# Changing a nanobody's side chains against a DUF2007 protein

The target is a DUF2007 domain-containing protein from Flavobacteriales.

Target sequence: MGLMKIFSGSEILAQALQAKIEAVGVNTIVKNNIQSAKLAGFGTADQAVEVFIQEIDFGKANPVIEEFRMSI

Starting nanobody: QVQLVETGGGLVQPGGSLKLSCAASGSISSFNTVGWYRQAPGKQRELVATMFSSGNTYSEDSVKGRFTISRDNAKNTVYLQMNSLKPEDTAVYYCNAFSSGFIPKSYWGQGTQVTVSS

A model of the two together, with the target as the first chain:
């Protein structure tokens, strides 16, 4: 099973989502692309931070992601 | 706004088969996952099967070997082939699609009832 992206946004929102996902026992990987986005001339860096989980954990993560979306 | 509509539920005897369909109003190839959940009365909704954009699939242990998820991108439809049905498979089955990105969204259908009884 591989990794899947569940979010792309600001560092603050990515960290908030990471905390909620890890609270239900799911490991996360955060990729901070802010520097690369600036070098490539992308607009704001507030959408350059990505959060990933293992595909096998999606069932546990999905309701947490839905709740997170409703809170923002 | 994406709509998901499930069909194919019904009453079936133990050992029987059903094939559920989930028609999407948008392209299903654009989602990170499509899948099926179920909820029996008085129980929490549980994951049944998921298909990821990678092509990988996942099935809950209780349905492995009996249920198969598939999709037809040309018809924007996701399927769940359910074989060797048991009374404990009785539930409302929901189609689910997930899209990541700036505003990650999960979309749910209204559900279709599957009842397995003699």
């Amino acid at each position: 099973m591989g990794l899947m992206k569940i979010f792309s946004g600001s560092e603050i929102l990515a960290q908030a989502l990471q905390a909620k996902i890890e609270a239900v026992g799911v490991n996360t990987i955060v990729k901070n692309n802010i520097q690369s986005a600036k070098l490539a001339g992308f607009g704001t860096a507030d959408q350059a931070v990505e959060v990933f989980i293992q595909e096998i954990d999606f069932g546990k993560a999905n309701p947490v992601i839905e709740e997170f979306r409703m809170s923002i | 706004q994406v709509q998901l509509v499930e069909t194919g539920g019904g009453l079936v005897q133990p050992g029987g088969s059903l094939k559920l369909s989930c028609a999407a109003s948008g392209s299903i190839s654009s989602f990170n996952t499509v899948g099926w959940y179920r909820q029996a009365p008085g129980k929490q909704r549980e994951l049944v099967a998921t298909m990821f954009s990678s092509g990988n699939t996942y099935s809950e242990d209780s349905v492995k070997g009996r249920f198969t998820i598939s999709r037809d991108n040309a018809k924007n439809t996701v399927y769940l082939q359910m074989n060797s049905l048991k009374p404990e498979d009785t539930a409302v089955y929901y189609c689910n699609a997930f899209s990541s990105g700036f505003i990650p969204k999960s979309y749910w259908g209204q559900g279709t009832q599957v009842t397995v009884s003699s």

Every structure and outcome here is a computed prediction, untested by experiment.

## 1. F52Y+F98Y+P104L

In the starting binder, F52 in CDR2 rests against target M1, M4, E55 and F58. In CDR3, F98 meets target M4, I6, F58 and I65, and P104 meets target F7 and I65.

The variant is predicted to weaken binding, so the start remains the baseline. No reliable pose emerges. Added hydroxyls may suit this largely nonpolar surface poorly, though losing proline could matter as much.

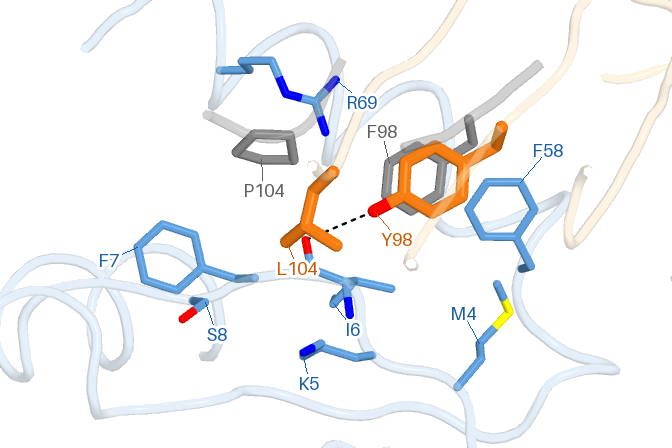
F98Y and P104L near target M4, I6, F7 and F58, with old side chains gray, new ones orange and target residues blue. Throughout, dashed lines are the polar contacts of just the one model drawn; the text goes by what most predictions agree on, which may be fewer bonds.

## 2. S54Y+G101Y+P104E

Binder S54 in CDR2 hydrogen-bonds to target E55, G101 in CDR3 pairs backbones with target S8, and P104 covers target F7 and I65.

This combination is inferior by the score and cannot be placed with confidence. Tyrosines might crowd the two small sites, while glutamate would bring charge to a hydrophobic patch.

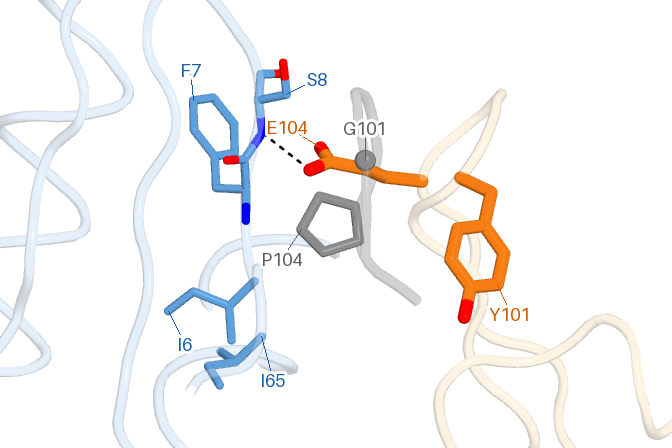
P104E and G101Y beside target I6, F7, S8 and I65.

## 3. N32Y+T33F+F102Y

In CDR1, N32 grazes target M4 and K5, and T33 sits against target M4 and F58. F102 in CDR3 touches target Q47 and shares a backbone hydrogen bond with target S8.

The changes are expected to reduce affinity. The pose is uncertain, but one possibility is that position 33 has no room for a ring.

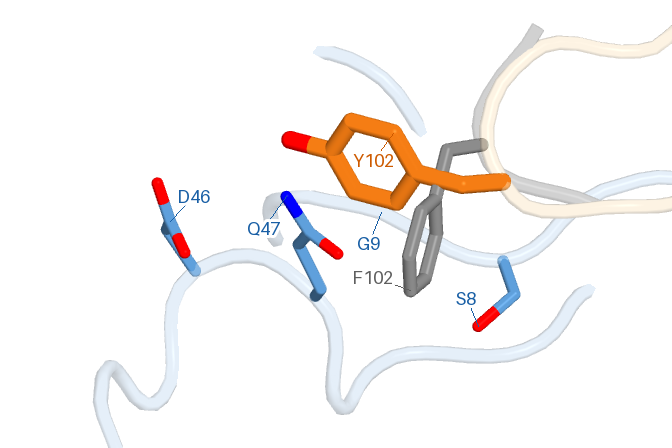
F102Y near target S8, G9, D46 and Q47, with the variant laid onto the baseline pose.

## 4. T33A+Y58H

Binder T33, which contacts target M4 and F58, shrinks to alanine. Binder Y58 in CDR2, which leans on target I56, becomes histidine.

The pair is predicted to strengthen binding greatly and becomes the baseline. A33 retains target F58, H58 retains target I56, and binder T50 now reaches target F58. A smaller residue at 33 may let that target ring settle closer, but neither change is tested alone.

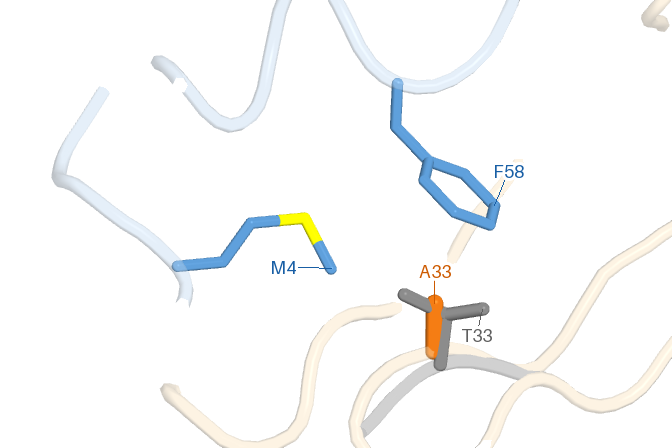
T33A next to target M4 and F58.

## 5. T57I+S100A

T57 in CDR2 only brushes target M1, whereas S100 in CDR3 lies against target K5 and I6.

Superior by the score, this variant is the new baseline. I57 and A100 touch the same residues as before, so contacts do not explain the gain. Alanine may be easier to bury because it has no hydroxyl to pull away from water.

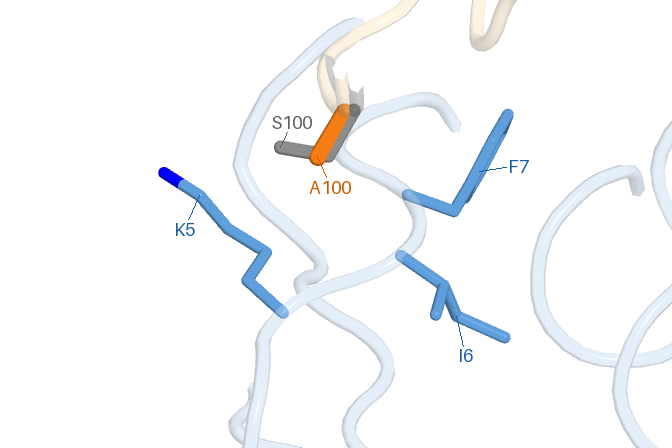
S100A alongside target K5, I6 and F7.

## 6. G101D+F102Y+S106N

All three changes fall in CDR3. G101 and F102 bond through their backbones to target S8, F102 also meets target Q47, and S106 hydrogen-bonds to target N62.

The set is expected to enhance affinity and is carried forward. D101 and Y102 make only glancing contacts, and N106 keeps the bond to target N62 while binder N96 loses its own. The backbones of binder I103 and P104 now bond to target R69, and I103 reaches target I72. The benefit may come from the loop shifting its hold toward that end of the target.

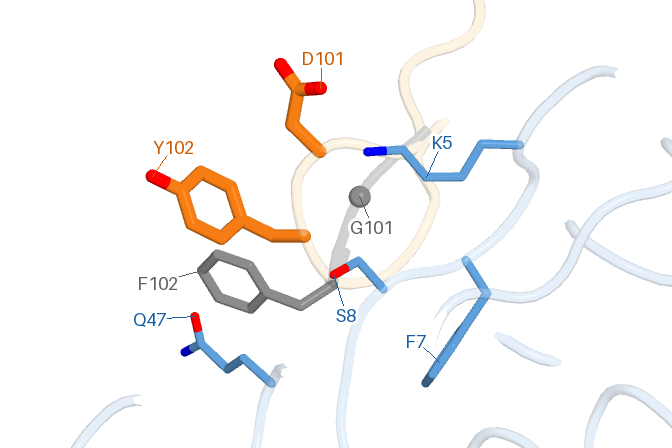
F102Y and G101D with target K5, F7, S8 and Q47.

## 7. V34I+I103G

V34 in CDR1 has no lasting target contact. Binder I103 lies against target R69 and I72, with a backbone bond to R69.

The changes are predicted to be tolerated, without gain, and the baseline stays. G103 scarcely meets the target, and binder P104 loses its bond to target R69. However, binder A100 pairs backbones with target S8 and binder D101 forms a salt bridge with target K5, which may compensate.

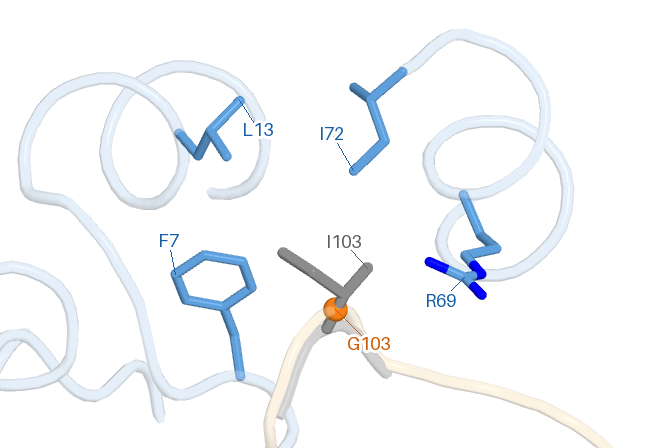
I103G near target F7, L13, R69 and I72.

## 8. F52Y+F98E

Binder F52 and F98 both press on target M4 and F58, and F98 also reaches target I6 and I65.

Replacing them this way is predicted to be severely damaging, and no dependable pose results. Glutamate at 98 is the likelier cause, since burying a charge among nonpolar groups is costly, but F52Y may contribute.

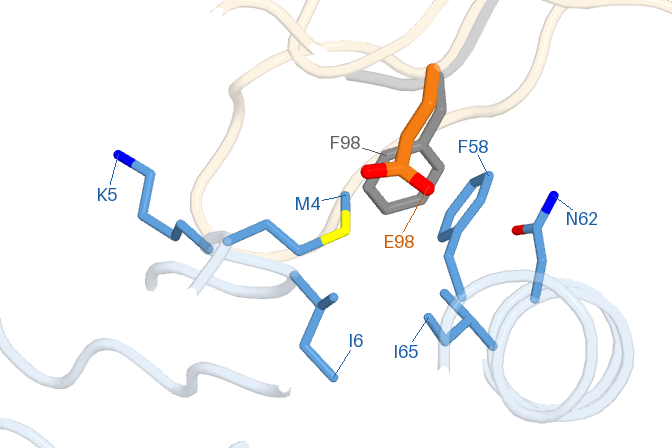
F98E among target M4, I6, F58 and I65, with the variant laid onto the baseline pose.

## 9. T50N+F52L+P104L

T50 in CDR2 touches target F58, and F52 spans target M1, M4, E55 and F58. Binder P104 covers target F7 and I65 and bonds to target R69.

The variant is far inferior by the score. N50 only skims target F58 and G59, L52 keeps only target E55, and L104 meets target F7, F68 and R69 but leaves I65. Framework R45 also loses its salt bridge to target E66. Weaker packing around target M4 and F58 probably accounts for part of the drop.

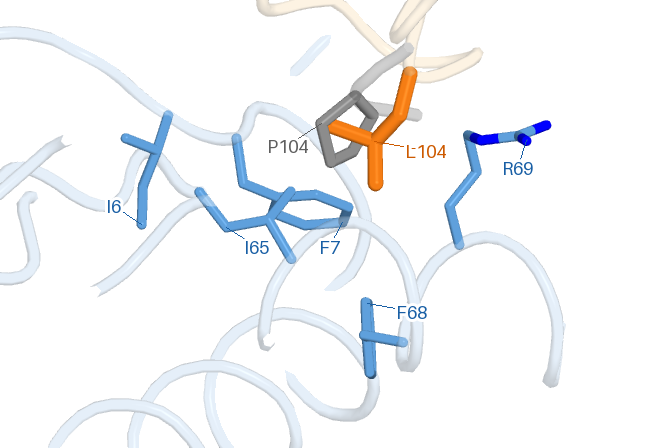
P104L beside target F7, I65, F68 and R69.

## 10. N56D+I57L+F98W

N56 in CDR2 touches target M1 and hydrogen-bonds to target E55. Binder I57 grazes target M1, and F98 sits among target M4, I6, F58 and I65.

These changes are expected to reduce affinity sharply. L57 and W98 keep the old partners. D56 bonds to the backbone of target G2 but puts negative charge beside target E55. Repulsion is a plausible cause, and the larger tryptophan may also disturb the fit.

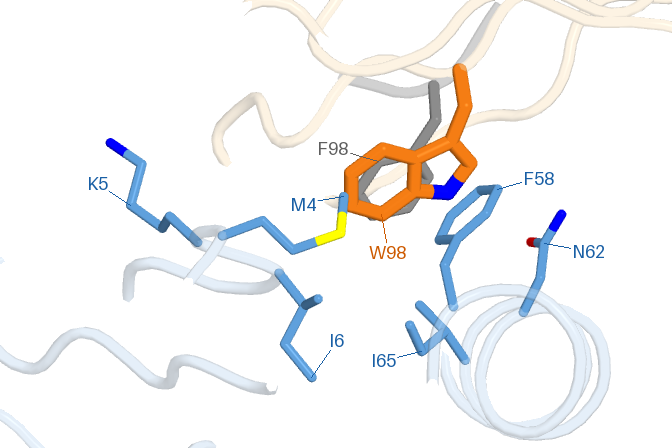
F98W among target M4, I6, F58 and I65.

## 11. V34I+K105Y

Binder V34 makes no steady contact, while K105 in CDR3 lies against target R69, another positive residue.

By the score the variant is level with the baseline, which is retained. Y105 still meets target R69, but binder I103 loses its backbone bond there. Any relief from repulsion may be small or offset by that loss.

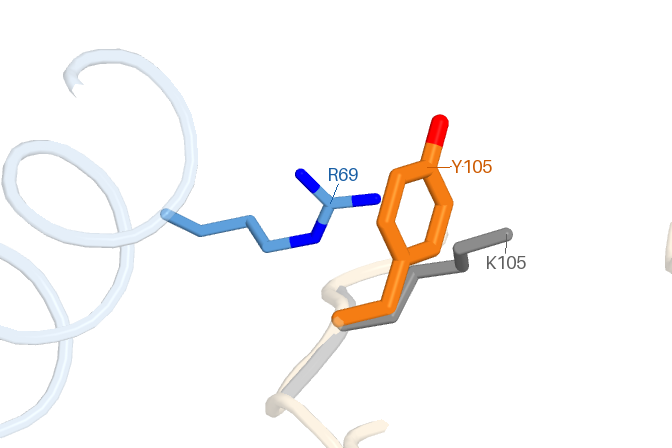
K105Y next to target R69.

## 12. I103R+N106I

Binder I103 contacts target R69 and I72, and N106 hydrogen-bonds to target N62.

The pair is predicted to weaken binding greatly. R103 trades the old contacts for a bond to the backbone of target I72. I106 rests on target I65 and E66 without bonding to N62, and binder R45 loses its salt bridge. Since glycine at 103 is tolerated in variant 7, added positive charge or the loss of a polar group at 106 seems more to blame than the missing isoleucine.

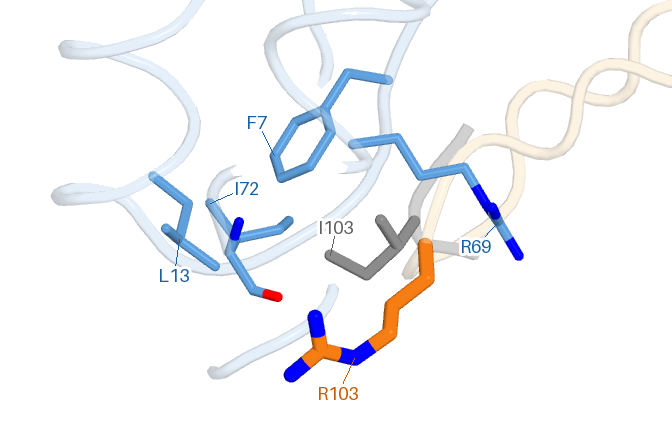
I103R near target F7, L13, R69 and I72.

## 13. F52L+D101E

Binder F52 covers target M1, M4, E55 and F58, while D101 just reaches target K5.

The result is far inferior by the score. E101 gains a salt bridge with target K5, but L52 gives up target M1 and F58. Binder T50 also leaves target F58, and binder N56 leaves target M1. With variant 9, this suggests that the ring at 52 supports a whole patch of packing, worth more than the new charge pair.

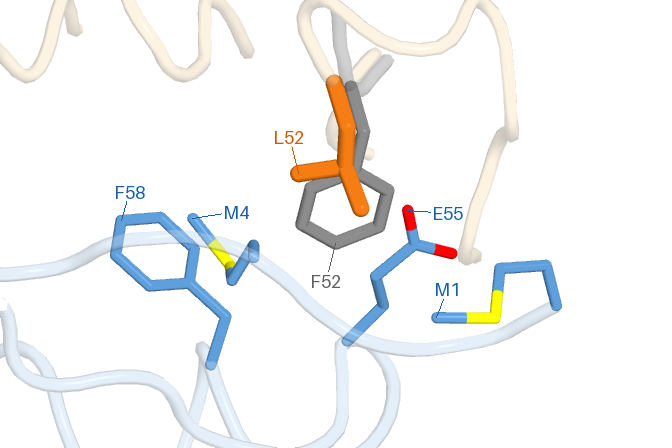
F52L with target M1, M4, E55 and F58.

## 14. Y102F+I103L

Binder Y102 lightly touches target S8 and Q47, and I103 engages target R69 and I72.

Predicted affinity is essentially unchanged, so neither change is kept. F102 recovers its backbone bond to target S8 and its packing against target Q47. L103 keeps the old packing, but the backbone bonds from binder 103 and 104 to target R69 disappear. The loop seems to have alternative holds of similar value.

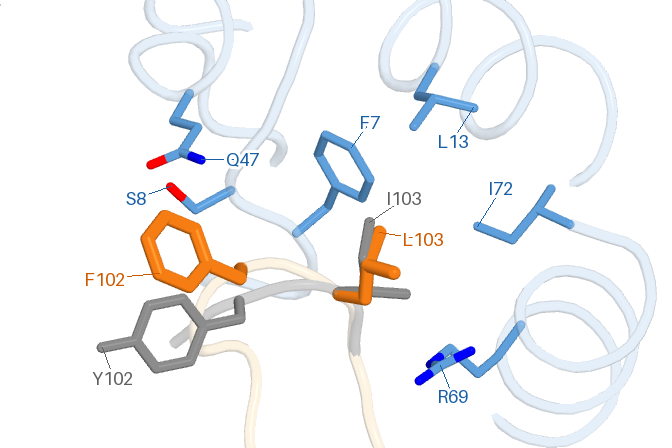
I103L and Y102F near target S8, Q47, R69 and I72.

## 15. I57T+A100S+N106S

Three binder positions return to their starting residues. I57 brushes target M1, A100 lies on target K5 and I6, and N106 bonds to target N62.

The reversal is predicted to be damaging. Those contacts persist, and S100 even adds a bond to the backbone of target K5. Elsewhere, binder R45 loses its salt bridge, and I103 loses both target I72 and its bond to target R69. The baseline residues may therefore help indirectly, through how the binder sits.

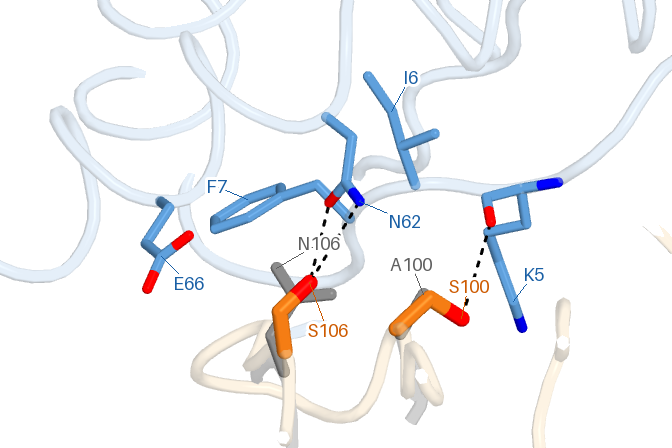
A100S and N106S with target K5, I6, N62 and E66.

## 16. T50V+I57F+P104F

Binder T50 meets target F58, I57 grazes target M1, and P104 contacts target F7, I65 and R69.

This more hydrophobic set is expected to reduce affinity greatly. V50 and F57 keep the old contacts, and F104 adds target F68. Yet binder 103 and 104 lose their backbone bonds to target R69, and binder R45 loses its salt bridge. Proline restricts its backbone, so it may hold a loop shape that extra packing cannot replace.

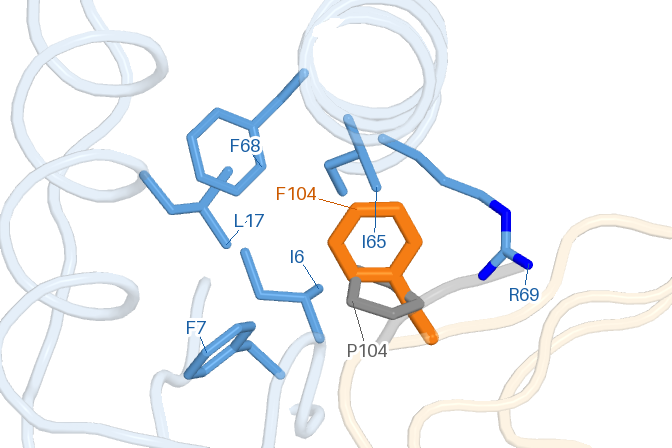
P104F beside target F7, I65, F68 and R69.

## 17. N56M+I103L+P104Y

Binder N56 touches target M1 and bonds to target E55. Binder I103 and P104 both bond to target R69 and between them cover target F7, I65 and I72.

Binding is predicted to weaken substantially. M56 touches target E55 without a hydrogen bond, Y104 lies on target F7, I65 and R69 without the backbone bond, and L103 loses steady contact. Because I103L is tolerated in variant 14, suspicion falls on the other two changes.

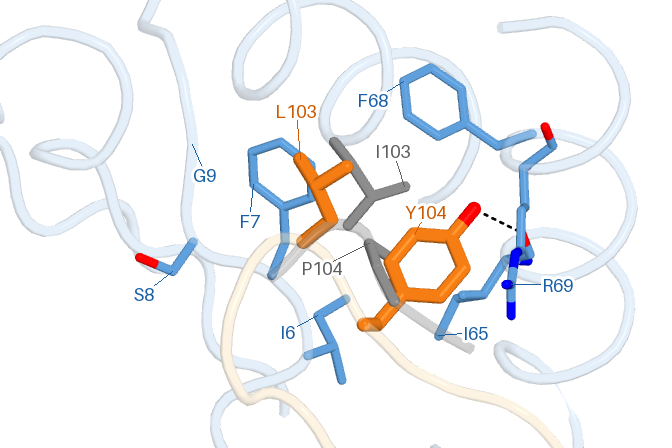
P104Y and I103L near target F7, S8, I65 and R69.

## 18. N32D+I103G+N106S

Binder N32 skims target M4 and K5, I103 holds target R69 and I72, and N106 bonds to target N62.

The variant is inferior by the score. D32 remains peripheral, G103 has no steady contact, and S106 only grazes target N62 and E66. Binder A100 gains a backbone bond to target S8, but R45 loses its salt bridge. As in variant 15, shortening residue 106 may contribute, though it is not isolated.

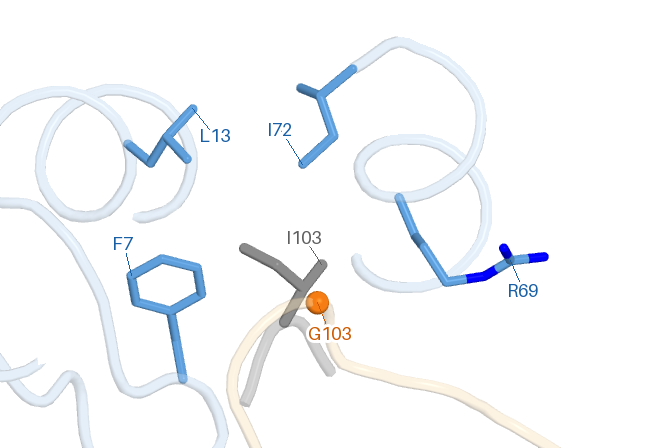
I103G with target F7, L13, R69 and I72.

## 19. Y102R+P104E+K105D

Binder Y102 brushes target S8 and Q47, P104 contacts target F7, I65 and R69, and K105 lies beside target R69.

The changes are predicted to weaken binding. E104 has no stable contact, and R102 and D105 hardly reach target R69. New interactions, including a salt bridge from binder D101 to target K5, apparently cannot replace the lost hydrophobic packing.

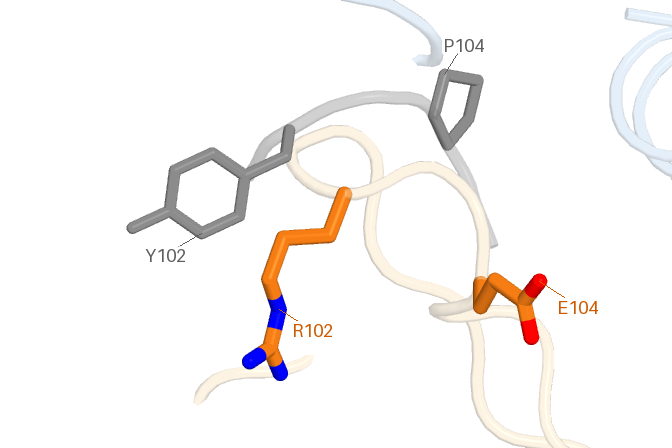
P104E and Y102R, with the baseline binder laid onto the new pose and no target residue close enough to draw.

## The resulting design and what the target favors

The best design is variant 6, which carries T33A+T57I+Y58H+S100A+G101D+F102Y+S106N and is predicted to bind far more strongly than the start.

Final nanobody: QVQLVETGGGLVQPGGSLKLSCAASGSISSFNAVGWYRQAPGKQRELVATMFSSGNIHSEDSVKGRFTISRDNAKNTVYLQMNSLKPEDTAVYYCNAFSADYIPKNYWGQGTQVTVSS

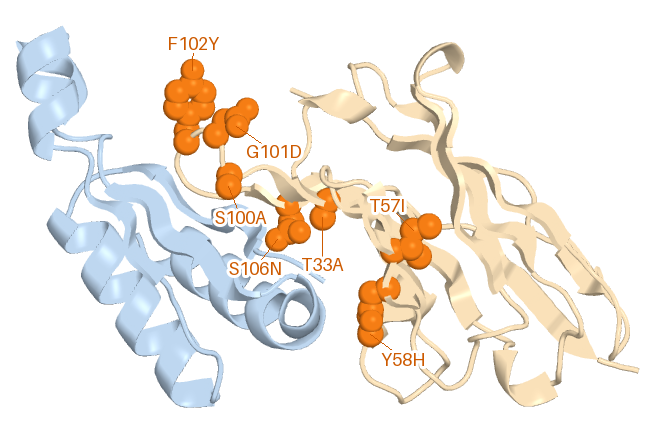
The final complex, with the target pale blue, the binder pale orange and side chains that differ from the start as orange spheres.

The predictions favor a closely fitted hydrophobic center. Binder F52 and F98 share target M4 and F58, T50 and a small A33 add packing on target F58, and A100 lies against target K5 and I6. Proline is favored at binder 104, over target F7 and I65. Every variant that replaces F52, F98 or P104 fares worse, although always with other changes present.

Around that center, the predictions favor polar partners: neutral S54 and N56 for target E55, Y37 and N106 for target N62, and framework R45 and W108 for target E66. The CDR3 backbone supplies hydrogen bonds to target R69, with target S8 an apparent alternative. Binder positions 34, 102, 103 and 105 allow some variation.

The modelled results argue against bulk at binder 33, leucine or tyrosine at 52, charge or larger rings at 98 and 104, an acid beside target E55, and a nonpolar residue at 106. They favor keeping the central packing intact over adding a salt bridge or a larger side chain at its expense.